Side-chain replacements in a nanobody designed against a PqqD family protein

The target is a bacterial PqqD family protein, or one domain of it: MTTGTKIYEGGRGLGGAQVTVDGQPLDPRFDVRTFSPMGFEWTYEGDAPRQLALALLCDHLGDPARALALTEDFMRRVVAELDNAWMLTSEEIEAALPR

The starting nanobody, numbered sequentially along its chain, is: QVQLVESGGALVQPGGSLRLSCAASGFTVRDHVMRWYRQAPGKEREWVAGMLKYSDITSYEDSVKGRFTISRDDARNTVYLQMNSLKPEDTAVYYCNVLIDVFYWGQGTQVTVSS

In silico complex, binder last:
């Protein structure tokens, strides 16, 4: 199945960290696992960055079990290395996954 | 004073190859995610390829996968797009892009694939 490119974006405003997928707020997926009830962070390793990694992977993969399994590696390799303003395409997320 | 300057666009026949260059100044390309976009006449600008700043991770839009390759030369602070097996639908202005605080774009380079 071919899906169009999704655009994930994150930035910091006066109201704090904001993350969107195609212009809509990204669901943190606390229903899958809560690493940080306060939401998303990036640029470092930690629980709030784990929450962002989980949310990105859940939305991209559509498979929460697989997203959980990949969260720690994706947090360290991608989320921790993001700049303060960032963008990722769905293809970039896929390319960062193992294999 | 971030600048991106694309070059290498040309008229080529279908099936041909072309390499675009994006010379960067005001920042170090290795330290940022570098991307190529293209805009065909009457269409919105679309993402084509990206290179994450960490290691060898590259990614491509489906229609160019296997035909286009993004790469960089850290010594020259330059990003490349190698385009093989070109098709008429690849005709577009190609742009280099980086997001630091805001999006920075080059002026673009025209690629035309026609008989």
């Amino acid at each position: 199945m071919t899906t169009g490119t999704k655009i994930y974006e994150g930035g910091r405003g006066l109201g704090g960290a904001q993350v969107t997928v195609d212009g809509q707020p990204l669901d943190p997926r606390f229903d899958v696992r809560t690493f940080s009830p306060m939401g998303f962070e990036w640029t470092y390793e930690g629980d709030a960055p784990r929450q962002l990694a989980l949310a990105l992977l859940c939305d991209h993969l559509g498979d929460p079990a697989r997203a959980l399994a990949l969260t720690e590696d994706f947090m360290r390799r991608v989320v921790a290395e993001l700049d303060n303003a960032w963008m990722l395409t769905s293809e970039e997320i896929e390319a960062a996954l193992p294999r | 004073q971030v600048q991106l300057v694309e070059s290498g666009g040309a008229l080529v026949q279908p099936g041909g190859s072309l390499r675009l260059s994006c010379a960067a100044s005001g920042f170090t390309v290795r330290d940022h995610v570098m991307r190529w976009y293209r805009q065909a006449p009457g269409k919105e600008r679309e993402w084509v390829a990206g290179m994450l700043k960490y290691s060898d991770i590259t990614s491509y839009e489906d229609s160019v996968k296997g035909r286009f390759t993004i790469s960089r030369d850290d010594a020259r602070n330059t990003v490349y797009l190698q385009m093989n097996s070109l098709k008429p639908e690849d005709t577009a202005v190609y742009y280099c892009n980086v997001l630091i605080d805001v999006f920075y774009w080059g002026q673009g380079t025209q690629v035309t694939v026609s008989s």

All structures and outcomes described here are computed predictions, and none comes from an assay.

Round 1 makes Arg35Trp + Thr58Val, in CDR1 and CDR2 of the starting nanobody, which serves as the template. This template has no reliable pose, so neither old residue has assignable contacts. The variant is a poorer predicted binder. It trades a positive charge and a hydroxyl for hydrophobic groups, but its placement is also uncertain, so contacts cannot explain the result.

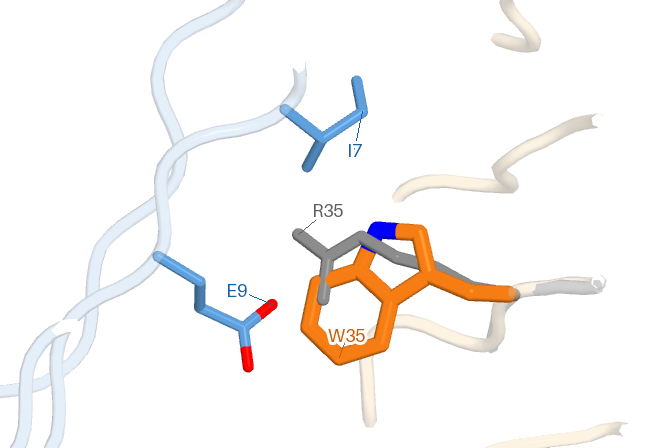
Arg35Trp near target Ile7 and Glu9, with the old binder laid onto the new pose; in close-ups the old side chain is gray, the new one orange and target residues blue. Throughout, dashed lines are the polar contacts of just the one model drawn; the discussion ignores those that don't recur across predictions.

Round 2 tests Arg35Met + Leu52Met, placing flexible, uncharged side chains in CDR1 and CDR2 of the same unplaced template. The result is a poorer predicted binder. No dependable pose emerges to suggest why.

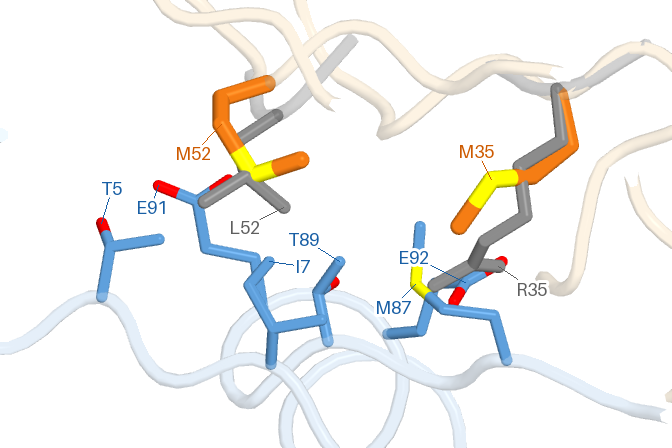
Arg35Met + Leu52Met with target Thr5, Ile7, Met87, Thr89, Glu91 and Glu92, the old binder laid onto the new pose.

Round 3 combines Leu52Val + Leu99Pro, replacing CDR2 and CDR3 leucines whose contacts are unknown. This design is a poorer predicted binder. Valine shortens one side chain and proline restricts the backbone, but without a settled pose neither effect can be tied to the loss.

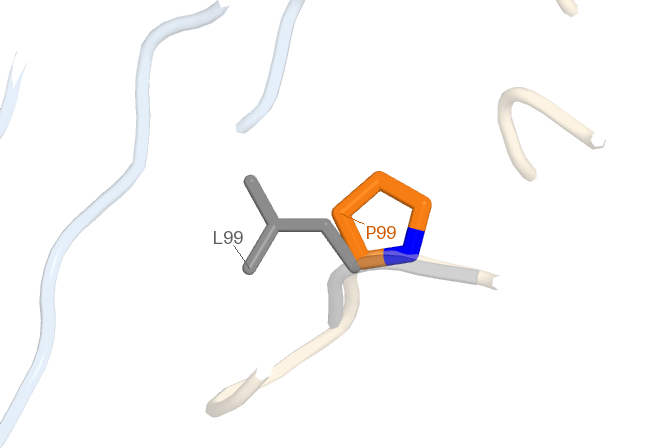
Leu99Pro, with the old binder laid onto the new pose and no target residue close enough to draw.

Round 4 introduces Val102Glu + Phe103His at neighboring hydrophobic CDR3 positions, also without defined contacts. The variant is a better predicted binder and becomes the template. It has a credible pose, in which His103 lightly touches target Glu9 and Met87 while Glu102 makes no lasting contact. A more polar loop may suit this partly charged surface, although such sparse contacts explain little and the replacements cannot be separated.

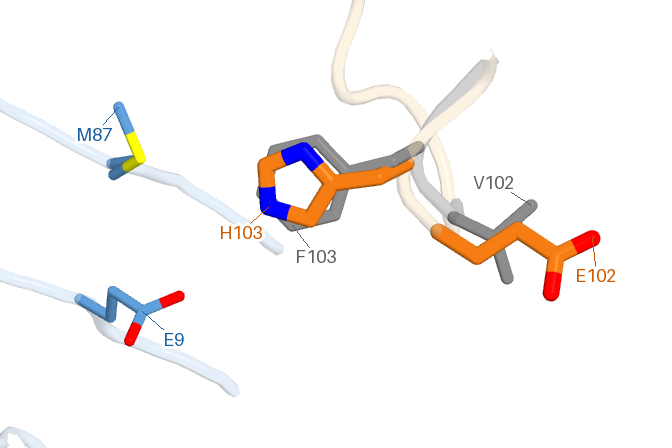
Val102Glu + Phe103His with target Glu9 and Met87.

Round 5 applies Ser59Asn + Leu99Tyr. In CDR2, Ser59 rests against target helix residues Glu91 and Glu92, while Leu99 lies on target Ala85, Trp86 and Met87. The pair gives a much poorer predicted binder. The pose is no longer reliable, possibly because both replacements add bulk where the surfaces already meet.

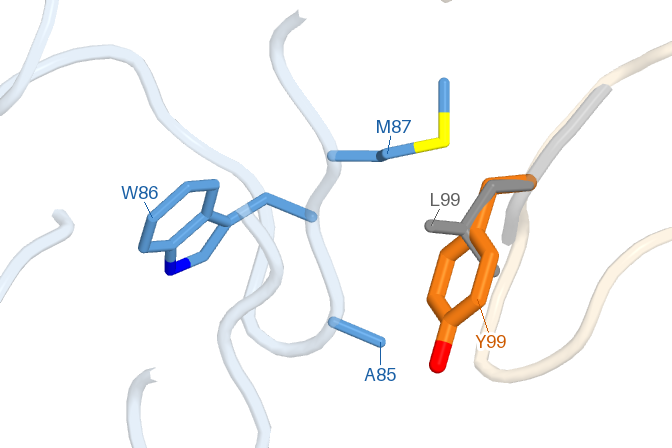
Leu99Tyr laid onto the earlier pose, with target Ala85, Trp86 and Met87.

Round 6 pairs Asp31Ser + His103Phe. Asp31 in CDR1 has no steady partner, and His103 grazes target Glu9 and Met87. The design is a poorer predicted binder, and its placement becomes uncertain. Since it keeps Glu102 but restores phenylalanine, it suggests that His103 contributed in round 4, though Asp31Ser could also be responsible.

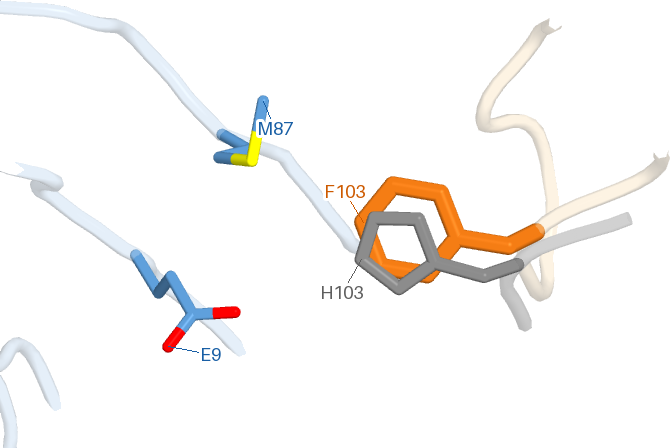
His103Phe with target Glu9 and Met87.

Round 7 makes Val33Asn + Leu99Gly. Val33 in CDR1 only brushes target Glu92, whereas Leu99 packs along target Ala85, Trp86 and Met87. This variant is a much better predicted binder and is carried forward as the template. The pose shifts, leaving Asn33 in light contact with target Met87, and Gly99 with target Asp83 and Ala85. Framework Trp47 moves from target Glu91 and Glu92 onto strand residues Ile7 and Met87. Binder Leu52 now meets target Glu92, and binder Lys53 gives up a salt bridge to target Asp83. Removing the leucine side chain may let the nanobody reseat with its tryptophan on a more hydrophobic surface, but Asn33 may share in the gain.

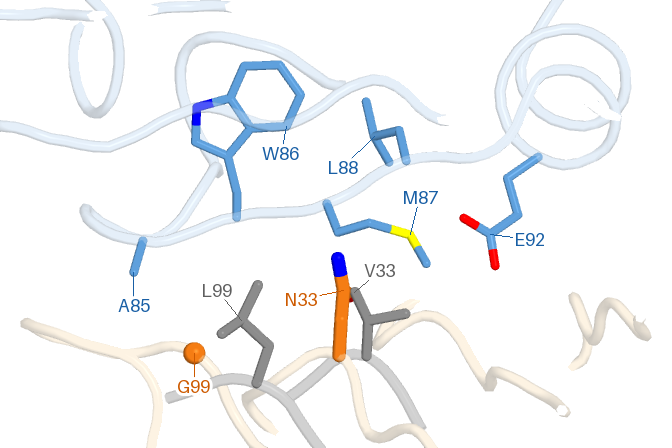
Val33Asn + Leu99Gly with target Ala85, Trp86, Met87, Leu88 and Glu92.

Round 8 tests His32Tyr + Tyr54Arg. His32 in CDR1 hydrogen-bonds to target loop residue Asp83, and Tyr54 in CDR2 has no regular contact. The outcome is a much poorer predicted binder with no dependable pose. His32Tyr is the likelier cause, since the longer tyrosine may be unable to reproduce the bond made by the histidine ring.

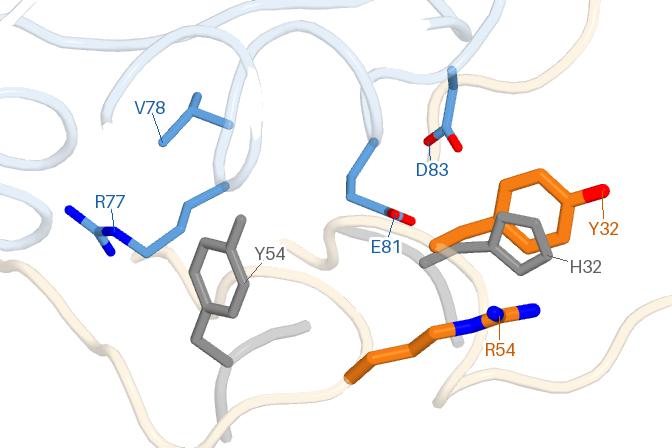
His32Tyr + Tyr54Arg with target Arg77, Val78, Glu81 and Asp83.

Round 9 introduces Lys53Thr + His103Arg. Lys53 in CDR2 lies against target Glu81 and hydrogen-bonds to its backbone, while His103 now rests on target Ala85. The variant is a much poorer predicted binder and cannot be placed with confidence. Threonine is probably too short to reach that backbone, and arginine may fit less well than a compact ring against the alanine.

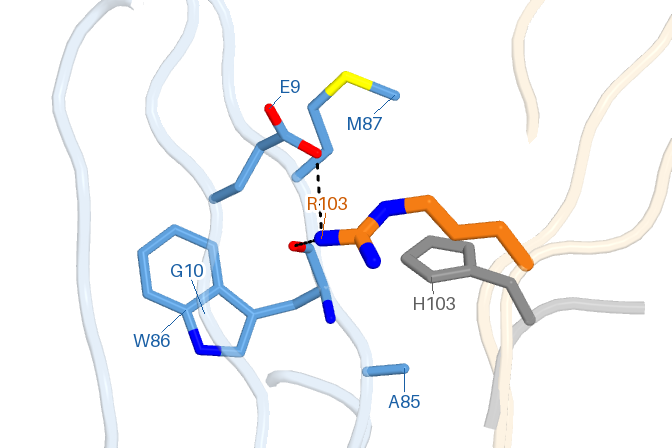
His103Arg with target Glu9, Gly10, Ala85, Trp86 and Met87.

Round 10 combines Tyr54Arg + Ile57Phe in CDR2. Tyr54 has no steady partner, and Ile57 touches target helix residue Ala95. Together they yield a better predicted binder, which becomes the template. Phe57 covers target Glu91 and Glu92 as well as Ala95, while Arg54 forms no lasting contact. The broad ring plausibly buries more of the helix, including the nonpolar stems of the glutamates, although arginine could help through longer-range attraction to this acidic surface. That Arg54 is tolerated here further implicates His32Tyr in round 8.

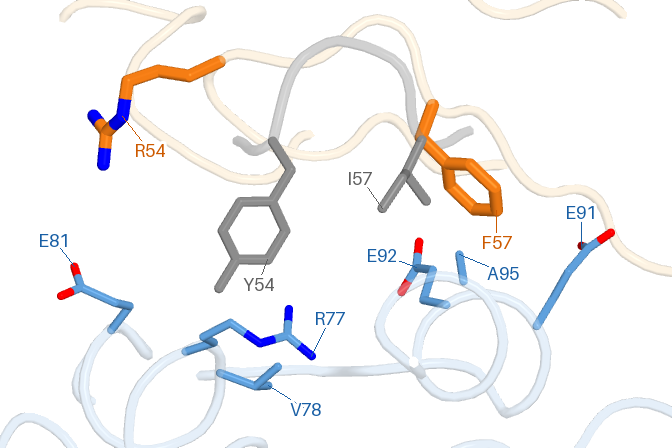
Tyr54Arg + Ile57Phe with target Arg77, Val78, Glu81, Glu91, Glu92 and Ala95.

Round 11 applies Arg35Asn + Ser59Lys. Arg35 lies against target Met87, hydrogen-bonds to its backbone and forms a salt bridge with target Glu92, which also accepts a hydrogen bond from binder Ser59. The design is a much poorer predicted binder, lacking a reliable pose. Asparagine has neither the reach nor the charge of arginine, and a lysine at binder position 59 evidently does not compensate.

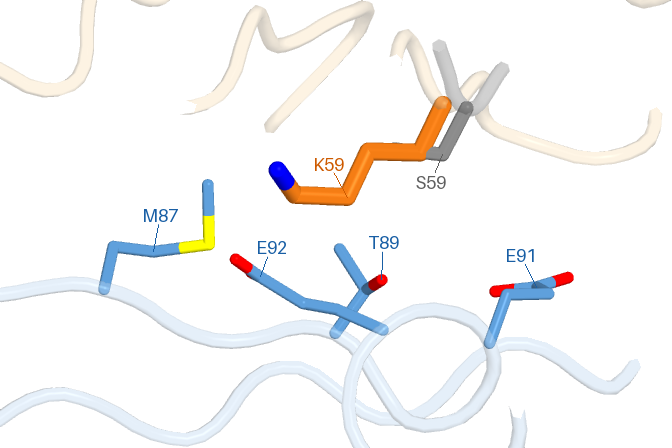
Ser59Lys with target Met87, Thr89, Glu91 and Glu92.

Round 12 makes Ser59Thr + Asp101Thr. Ser59 bonds to target Glu92, and Asp101 in CDR3 just reaches target Asn84 and Ala85. This pair produces a much poorer predicted binder whose placement is uncertain. Threonine keeps the hydroxyl of serine, so its added methyl group may crowd the helix, or the loss of Asp101 may matter more than its light contacts imply.

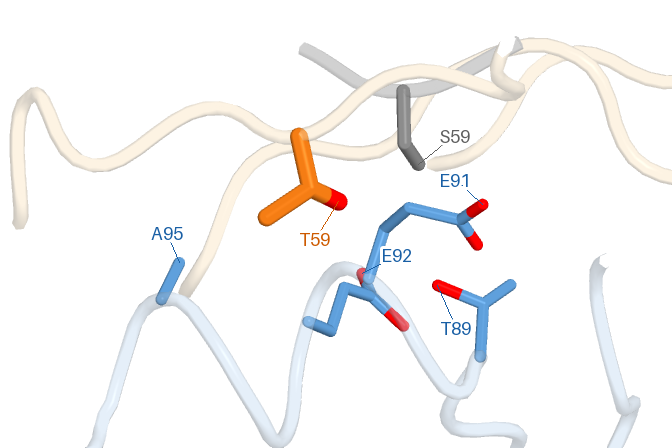
Ser59Thr with target Thr89, Glu91, Glu92 and Ala95.

Round 13 tests Phe57Tyr + Ser59Val, altering the ring that covers target Glu91, Glu92 and Ala95 and the serine bonded to Glu92. The variant is a much poorer predicted binder, with no settled pose. Valine cannot make the side-chain hydrogen bond and branches like threonine, so the effect of the tyrosine hydroxyl remains unresolved.

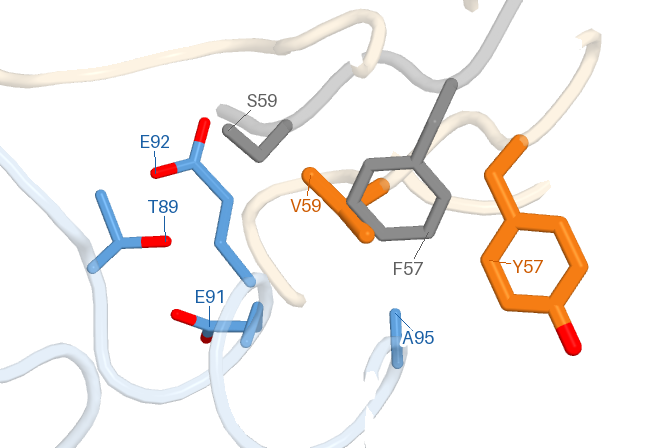
Phe57Tyr + Ser59Val with target Thr89, Glu91, Glu92 and Ala95.

Round 14 pairs His32Tyr + Gly99Leu. His32 bonds to target Asp83, and Gly99 lightly contacts target Asp83 and Ala85. A much poorer predicted binder results, and the pose becomes unreliable. Tyrosine again may break the bond to Asp83, while the restored leucine may obstruct the pose adopted in round 7.

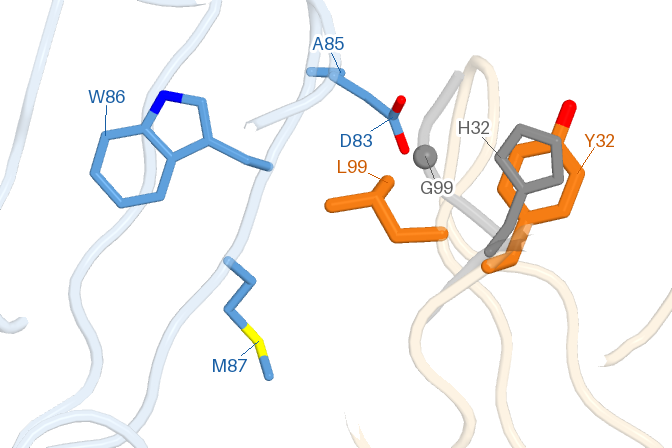
His32Tyr + Gly99Leu with target Asp83, Ala85, Trp86 and Met87.

Round 15 introduces Ser59Gln + Asp101Trp, replacing the serine bonded to target Glu92 and the aspartate beside target Asn84 and Ala85. The design is a much poorer predicted binder and has no credible placement. Glutamine can donate a hydrogen bond but may be too long for this site, and tryptophan adds considerable bulk next to the target loop.

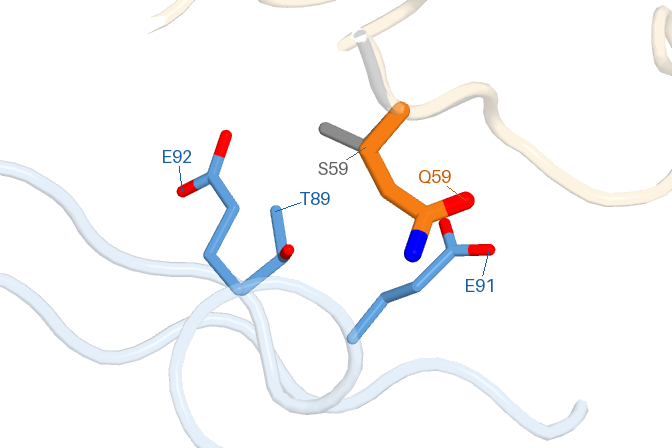
Ser59Gln laid onto the earlier pose, with target Thr89, Glu91 and Glu92.

Round 16 combines Arg35Asp + Ser59Arg. Both old residues engage target Glu92, and Arg35 also holds target Met87. The variant is a much poorer predicted binder without a dependable pose. Aspartate would be expected to repel Glu92, and an arginine at binder position 59 probably needs more room than serine leaves.

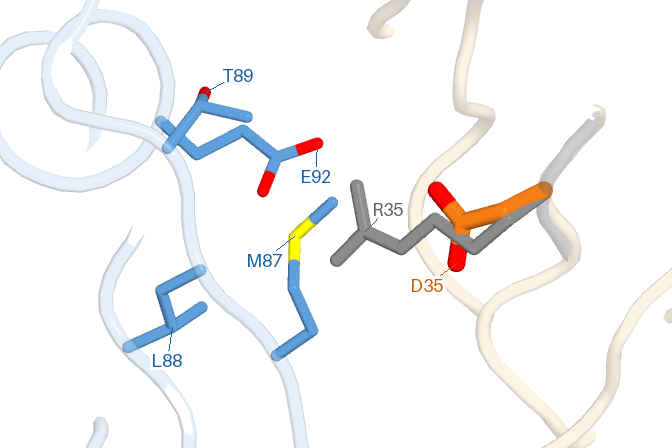
Arg35Asp laid onto the earlier pose, with target Met87, Leu88, Thr89 and Glu92.

Round 17 applies Gly99Pro + Asp101Glu in CDR3. Gly99 grazes target Asp83 and Ala85, and Asp101 grazes target Asn84 and Ala85. The result is a much poorer predicted binder, although it retains a pose. Pro99 packs against target Ala85 and Glu101 keeps the light contacts of the aspartate, but binder His32 loses its hydrogen bond to target Asp83. A stiffer or bulkier CDR3 may displace the neighboring CDR1, costing more than the added packing returns.

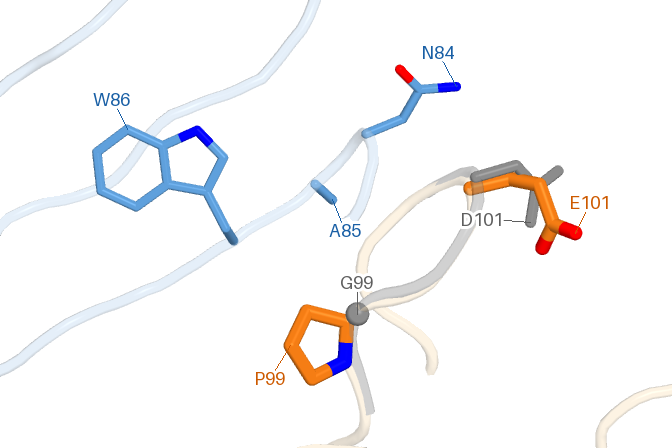
Gly99Pro + Asp101Glu with target Asn84, Ala85 and Trp86.

Round 18 makes Arg35Leu + Glu102Gln. Arg35 links target Met87 and Glu92, while Glu102 is now in marginal contact with target Ala85. This design is a much poorer predicted binder, and its pose is uncertain. Leucine might still pack against the methionine, but it can supply neither the backbone hydrogen bond nor the salt bridge, making it the more plausible cause.

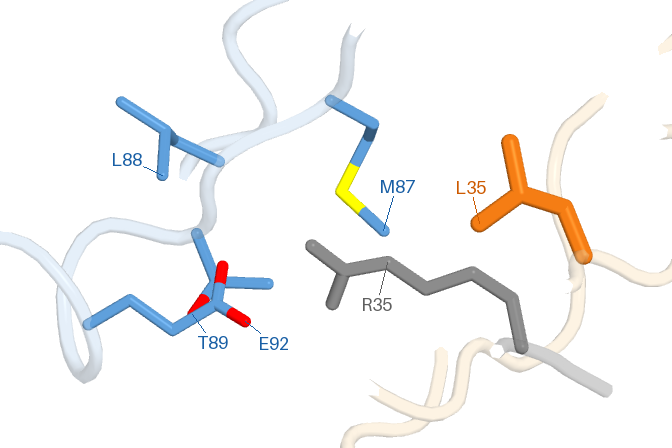
Arg35Leu with target Met87, Leu88, Thr89 and Glu92.

The best design overall is the round 10 template, a much better predicted binder than the start, with a confidently modelled interface. It carries Val33Asn + Tyr54Arg + Ile57Phe + Leu99Gly + Val102Glu + Phe103His, and its sequence is: QVQLVESGGALVQPGGSLRLSCAASGFTVRDHNMRWYRQAPGKEREWVAGMLKRSDFTSYEDSVKGRFTISRDDARNTVYLQMNSLKPEDTAVYYCNVGIDEHYWGQGTQVTVSS

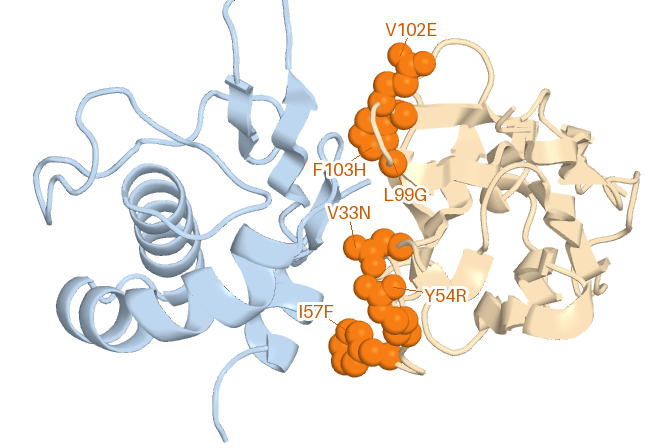
The final complex, with the target pale blue, the binder pale orange and side chains that differ from the start as orange spheres.

For this target, the predictions favor polar anchors around a hydrophobic contact, with the caution that replacements were only tested in pairs. At the target's acidic helix, they favor a long, positive Arg35 bridging Glu92 and the Met87 backbone, a small Ser59 hydroxyl bonded to Glu92, and an aromatic Phe57 over Glu91, Glu92 and Ala95. Binder Leu52 also packs against target Glu92, and framework Lys65 pairs with target Glu91. The hydrophobic contact comes from framework Trp47, lying on target Thr5, Ile7, Met87 and Thr89, though neither framework residue was varied.

Around the target loop, the predictions favor hydrogen-bonding side chains, with binder His32 reaching Asp83 and binder Lys53 reaching the Glu81 backbone. They also favor glycine at binder position 99 and histidine at 103 against target Ala85, in a CDR3 whose Ile100 makes backbone hydrogen bonds with target Asn84 and Ala85. They disfavor neutral or acidic residues at binder position 35, side chains larger than serine at 59, tyrosine at 32, and bulk or rigidity at 99.